Fitting a nanobody to a glutaredoxin domain

How can a binder cover aromatic rings, pair with exposed backbone and satisfy acidic side chains all at once? That is the problem at this site, built largely from loops, on a glutaredoxin domain-containing protein from Xanthomonadales. All structures and binding outcomes here are computed, not measured.

Target sequence: MTGIVLLAALVWNAKREIDRADPRRQTGDSGIVMLGASWCGYCKRLKAALEQARVPYTELDVEDGGAGHDAFVALGGRGVPVTVIGQDVVYGYNTTRLGQLLAERGHAVQLQ

Starting nanobody (VHH): EVQLLESGGGEVQPGGSLRLSCAASGFTVGDHPMSWYRQAPGKQREWVSTINSDGNTRYAESVKGRFTISRDNAKNTLYLQMSSLRAEDTAVYYCARWKDVSRGDPIIYILDVWGQGTLVTVKP

The predicted pose of the binder on its target:
């Protein structure tokens, strides 16, 4: 097989692995996944707000070297926090956008 | 003006040890979470270890017990002590700084400064 075919297969396989790690494959319309790091103060603040409002969510740590890191890369690898709400991705502690998306799913969350 | 410069890479035998250094200029290493990443040929860059500004450390499972991250604030230098090295540790190692760059809402912390890397080769 030619080098062009081999290169295309490697690129296609790398893209498949990234897409497989995307939390949106698991969240459906309303699932919530938060990517954070243990040192991240605003990640802790967001977690506390979600827990106080009893919002069900999955936390992934981008520094665990497994599912959290893979999800972080799949979502662009830009920074923390990153919150997946259904099929929407919120980069950073964006209180307006987080509040809107959470309210659309029946969650009243106090974000400061 | 903000810079990171790695050094200390080289060739070692399996089971050997190396200490990597990351000299910082333009900021104080103790004021930021600081991380080591590595990238093997043909692979994605992967996280290795982080030391927080309060001194707490974390490690990837693949290096836990073998690698130790530390810093010397007087020399403004980050270190990675590597021992019990294996062939799979062969990579270019990078140090990087986490920083809040959003200046408000939204708040986001990113890896905003990277060194140029230092190569570690563990012979088979």

Numbering runs sequentially along each chain, not by an antibody scheme. Each trial alters the parent, meaning the best binder so far, and is compared with it.

Trial 1. Binder Asn52, in CDR2, rests against target Trp39. What happens when N52W puts another indole ring there?

Result: Predicted affinity decreases. The model cannot place the variant with confidence, so its contacts are unknown. Tryptophan may be too large for the space.

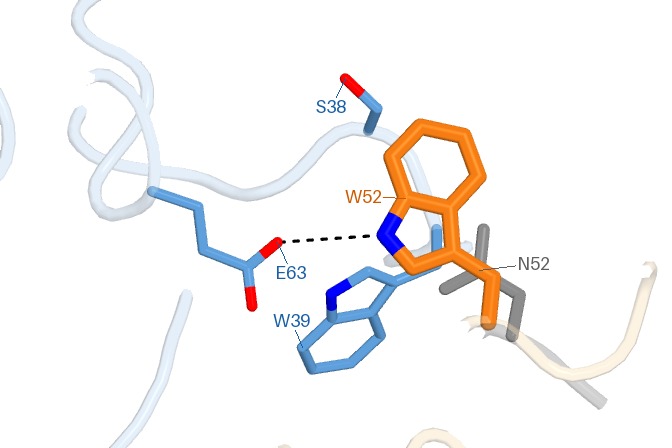
N52W near target Trp39, with the old side chain gray, the new one orange and target residues blue. In every panel, a dashed line is a polar contact in that particular model; a bond that most other predictions lack is treated as absent in the text.

Trial 2. Binder Tyr109, in CDR3, touches target Trp39 and Cys40 and hydrogen-bonds to Val80, backbone to backbone. How does Y109N fare?

Result: The variant ranks lower. Asn109 keeps Trp39 and the backbone bond but loses Cys40, suggesting that a small amide cannot replace the ring's packing. A new backbone bond from binder Leu111 to target Arg78 apparently does not compensate.

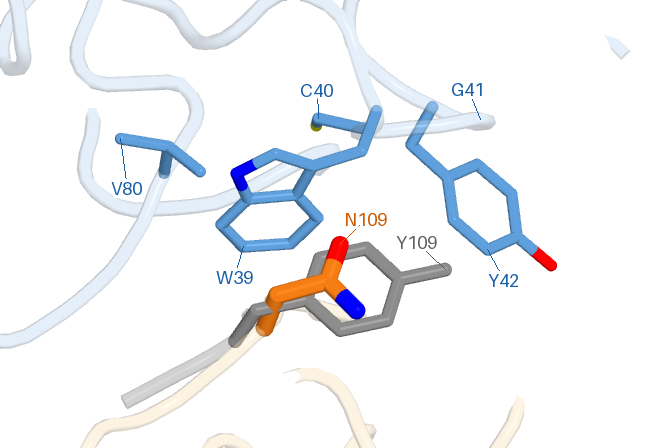
Y109N with target Trp39, Cys40 and Val80.

Trial 3. N52S shortens the binder's CDR2 asparagine that lies against target Trp39. What is the effect?

Result: Predicted affinity increases, and N52S is carried forward. Ser52 only grazes Trp39, so added contact is not the explanation. Taken with N52W, this suggests a cramped position.

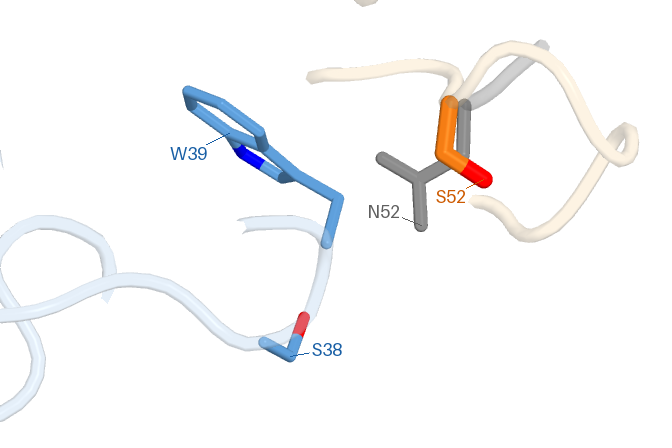
N52S beside target Ser38 and Trp39.

Trial 4. Binder Ile107, in CDR3, contacts target Tyr42 and pairs with the backbone of Tyr93. What does I107Y do?

Result: It is predicted to be beneficial and joins the parent. Tyr107 keeps both interactions and also packs against Tyr93, plausibly because a broad ring can reach both target tyrosines. Binder Trp98 gains contact with target Gly79 and Val80, and binder Asp100 hydrogen-bonds to target Tyr42, which may also help.

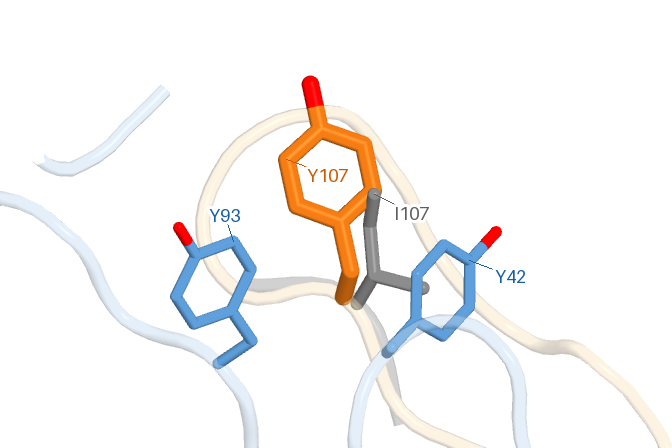
I107Y with target Tyr42 and Tyr93.

Trial 5. Next along CDR3, Ile108 covers target Gly79, Tyr91 and Gly92. How does the smaller, more polar side chain of I108T compare?

Result: The substitution is expected to reduce affinity. Thr108 makes only glancing contacts, and binder Asp105 loses its hold on target Asn94 and Thr95. Isoleucine's nonpolar bulk probably helps seat this stretch of loop.

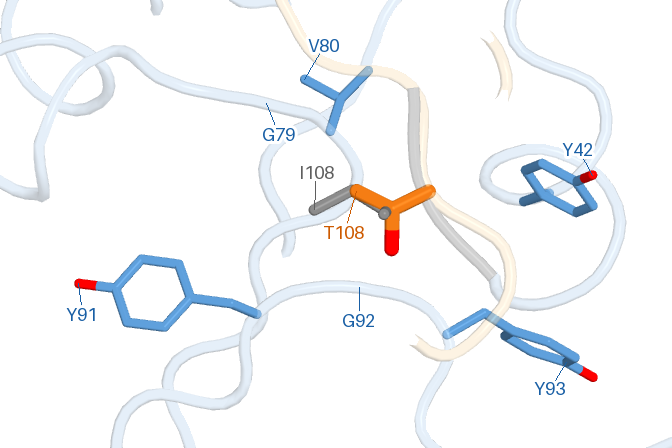
I108T near target Gly79, Tyr91 and Gly92.

Trial 6. Binder Asp100, in CDR3, touches and hydrogen-bonds to target Tyr42. What follows when D100F exchanges its carboxylate for a ring?

Result: Predicted affinity is about the same, and the parent stays. Phe100 lies against Tyr42 without the hydrogen bond, while binder Ser102 loses contact with that tyrosine. Ring packing may offset these losses.

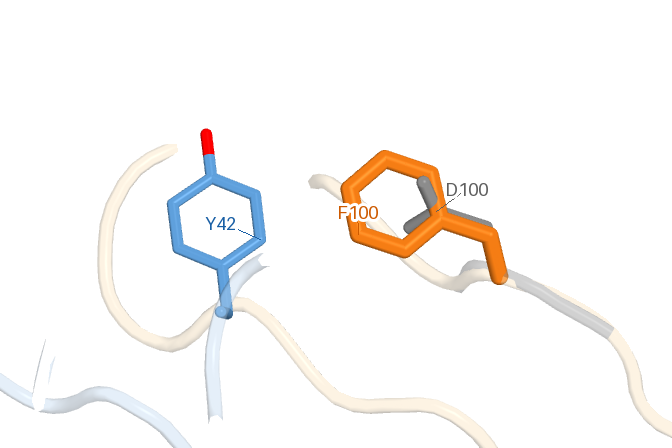
D100F beside target Tyr42.

Trial 7. Binder Arg58, in CDR2, forms salt bridges with target Asp61 and Glu63 and bonds to the Glu63 backbone. How does R58H rank?

Result: It ranks lower. His58 hydrogen-bonds to target Ser38, and binder Trp47 gains a bond to Glu63, but the salt bridges are gone. Shorter and mostly uncharged, histidine seems a poorer partner for this acidic patch.

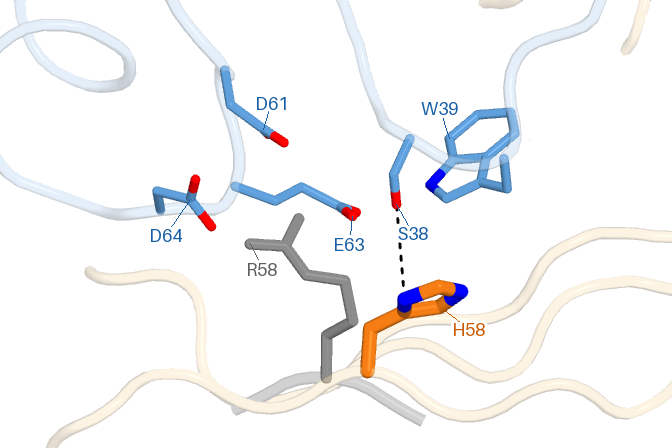
R58H with target Ser38, Asp61 and Glu63.

Trial 8. Binder Ser102, in CDR3, touches target Tyr42 and shares a hydrogen bond with it. What if S102V makes it nonpolar?

Result: The substitution is predicted to be neutral and is not kept. Val102 merely brushes Tyr42, which suggests that the serine's bond contributes little.

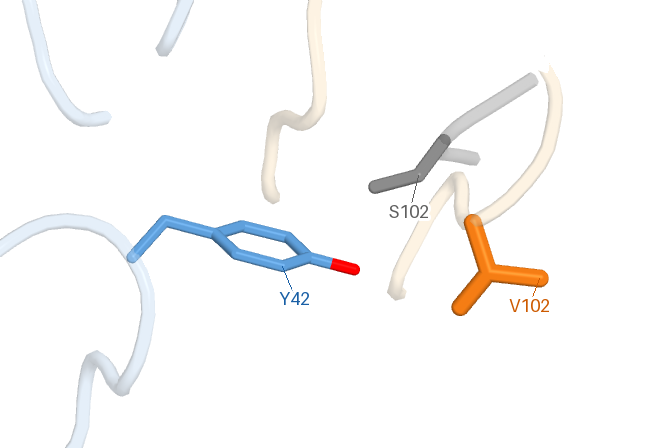
S102V near target Tyr42.

Trial 9. Binder Thr50, in CDR2, packs against target Glu63 and hydrogen-bonds to it. What comes of removing its methyl group with T50S?

Result: The ranking hardly moves, and Thr50 stays. Ser50 keeps the bond but not the packing, and binder Ser52 loses contact with target Trp39. The methyl appears dispensable.

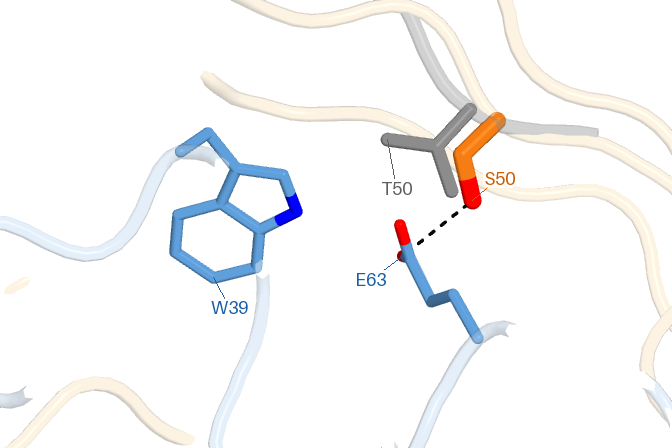
T50S with target Trp39 and Glu63.

Trial 10. Binder Trp98, in CDR3, lies against target Trp39, Phe72, Gly79 and Val80. How does W98N compare?

Result: The variant is far less likely to bind, by the model. No reliable pose emerges, but a small polar amide would presumably leave this largely nonpolar surface uncovered.

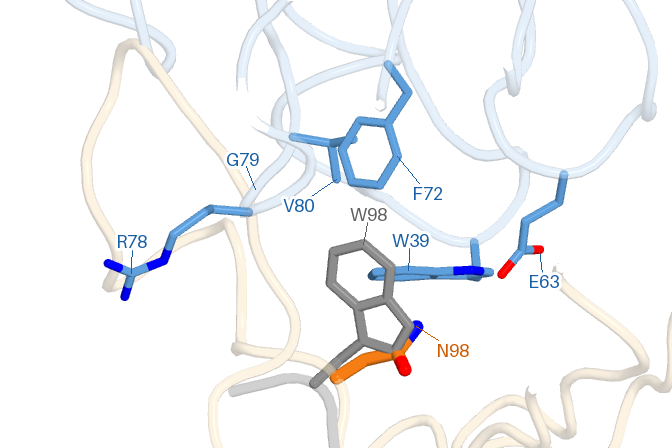
W98N laid onto the parent's pose, with target Trp39, Phe72, Gly79 and Val80.

Trial 11. Binder Tyr109 now touches target Tyr42 as well as Trp39 and Cys40, and still pairs with Val80. What does Y109N do in this parent?

Result: Predicted affinity decreases sharply. Asn109 retains only Trp39 and the backbone bond, and binder Ser102 also loses target Tyr42. The ring has more partners here than in trial 2, which may explain the larger penalty.

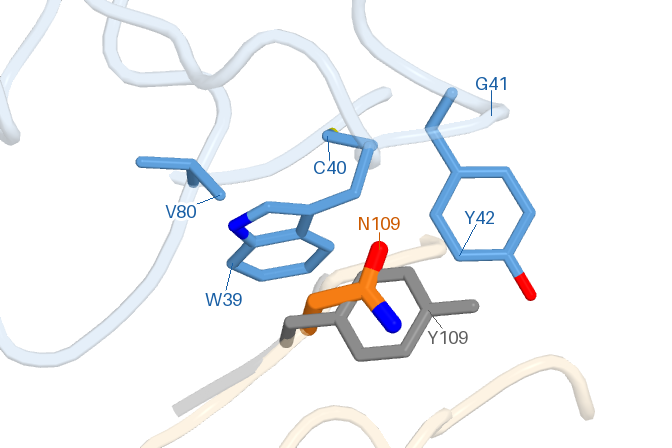
Y109N with target Trp39, Cys40, Tyr42 and Val80.

Trial 12. Binder Pro106, in CDR3, contacts target Gly92 and Asn94. What happens when P106I replaces its ring with a branched chain?

Result: The substitution is expected to enhance affinity and is carried forward. Ile106 touches only Asn94. Neighboring Asp105 trades its earlier contacts with target Asn94 and Thr95 for a backbone-to-backbone bond with Thr95. Lifting proline's constraint may let the loop pair more comfortably.

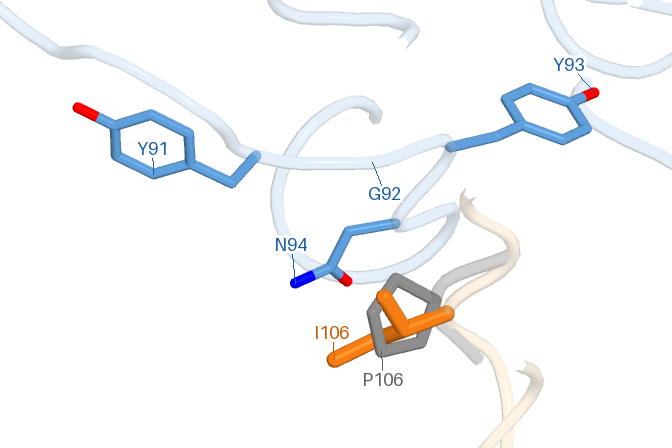
P106I near target Gly92 and Asn94.

Trial 13. W98H gives the binder a smaller aromatic ring where Trp98 meets target Trp39, Phe72, Gly79 and Val80. How does it fare?

Result: It ranks far lower, and the model finds no dependable pose. Since asparagine also fares badly, the position probably needs the indole's size and nonpolar area, beyond aromaticity alone.

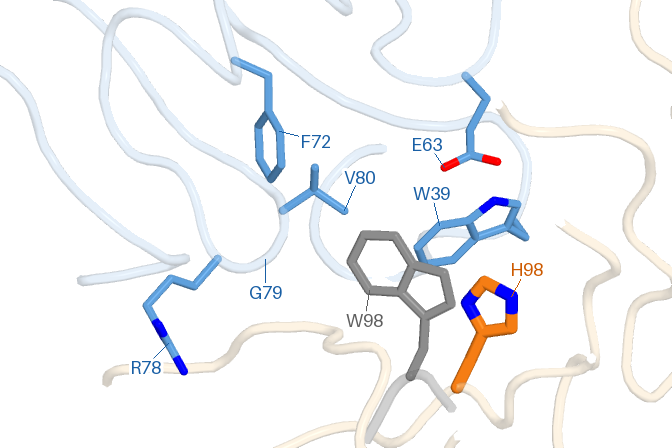
W98H with target Trp39, Phe72, Gly79 and Val80.

Trial 14. Binder Ser35, in CDR1, only just reaches target Glu63. What is the effect of S35F?

Result: It is predicted to be strongly deleterious. Phe35 makes no consistent target contact, and binder Arg58 loses its bond to the Glu63 backbone. The contacts hardly explain so large a drop, though the ring might crowd neighboring binder residues.

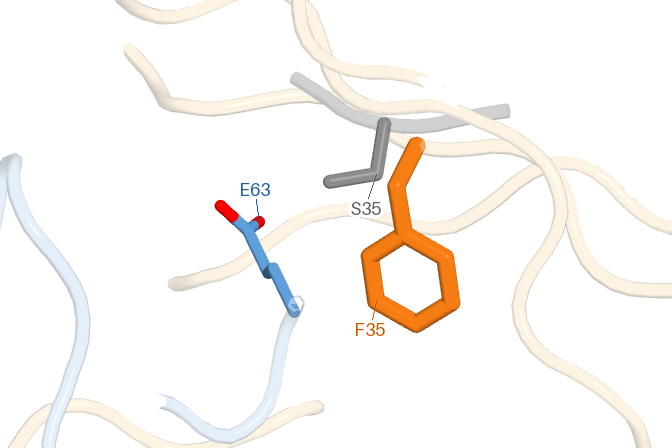
S35F near target Glu63.

Trial 15. Binder Asp105, in CDR3, pairs with the backbone of target Thr95 and hydrogen-bonds to Thr96. What does removing its charge with D105T do?

Result: Predicted affinity is essentially unchanged, and Asp105 stays. Thr105 only skims target Tyr93 through Thr96. The lost bonds may be worth little because water can replace them.

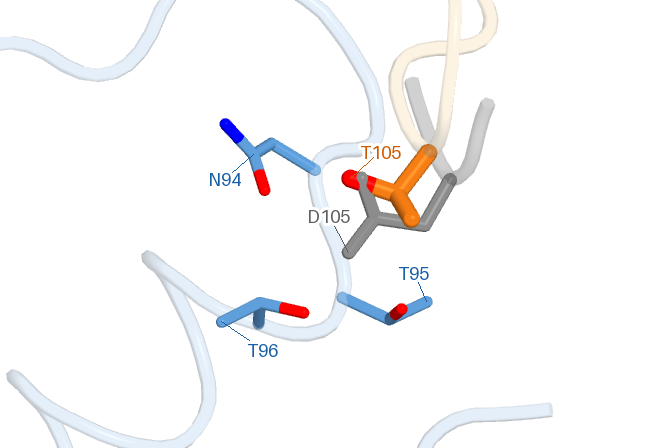
D105T with target Asn94, Thr95 and Thr96.

Trial 16. D100I puts an aliphatic side chain where binder Asp100 touches and hydrogen-bonds to target Tyr42. How does it rank?

Result: It ranks about level with the parent and is not kept. Ile100 contacts Tyr42 without the bond. Binder Trp98 loses target Gly79 and Val80, while binder Ile108 picks up Val80. As with phenylalanine, packing seems sufficient here.

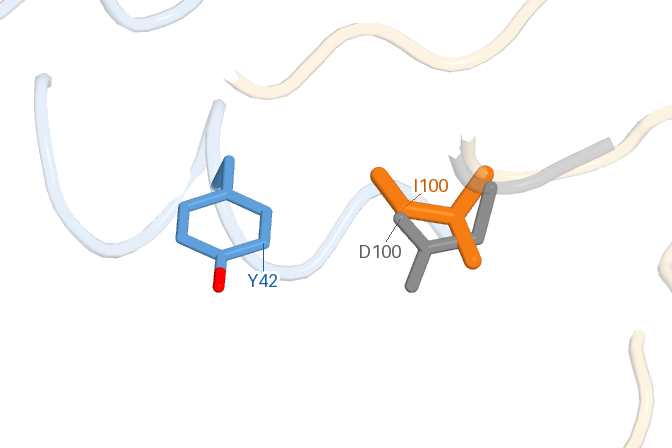
D100I beside target Tyr42.

The best design carries N52S, I107Y and P106I. It ranks far higher than the start, and its interface is predicted with confidence.

Final sequence: EVQLLESGGGEVQPGGSLRLSCAASGFTVGDHPMSWYRQAPGKQREWVSTISSDGNTRYAESVKGRFTISRDNAKNTLYLQMSSLRAEDTAVYYCARWKDVSRGDIYIYILDVWGQGTLVTVKP

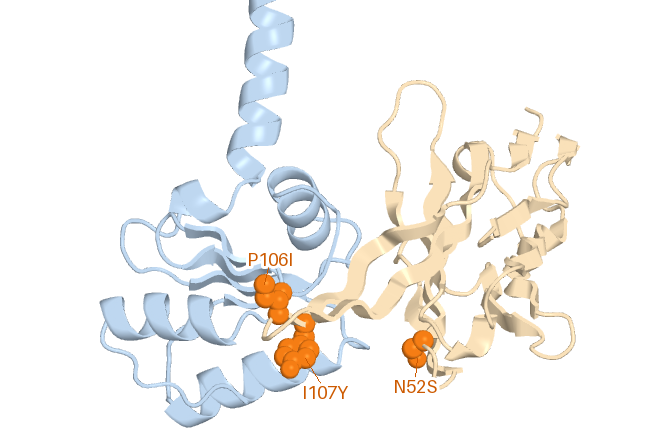
The final complex, with the target pale blue, the binder pale orange and the N52S, P106I and I107Y side chains as orange spheres.

The predictions favor a CDR3 that lays large aromatic and nonpolar side chains across the target. Binder position 98 needs tryptophan against target Trp39, Phe72, Gly79 and Val80, and position 109 favors tyrosine against target Trp39, Cys40 and Tyr42. Tyrosine at 107 reaches target Tyr42 and Tyr93, isoleucine at 108 covers target Gly79, Tyr91 and Gly92, and isoleucine outranks proline at 106. The loop's modelled backbone also pairs with target Arg78, Val80, Tyr93 and Thr95.

Elsewhere on the binder, the predictions favor arginine at 58, facing target Asp61 and Glu63, and small residues at 35 and 52. Positions 50, 100, 102 and 105 tolerate the substitutions tried, even where a hydrogen bond is lost. The changes to avoid, by the model, are bulky rings at 35 or 52, loss of the positive charge at 58, and smaller, more polar side chains at 98, 108 or 109.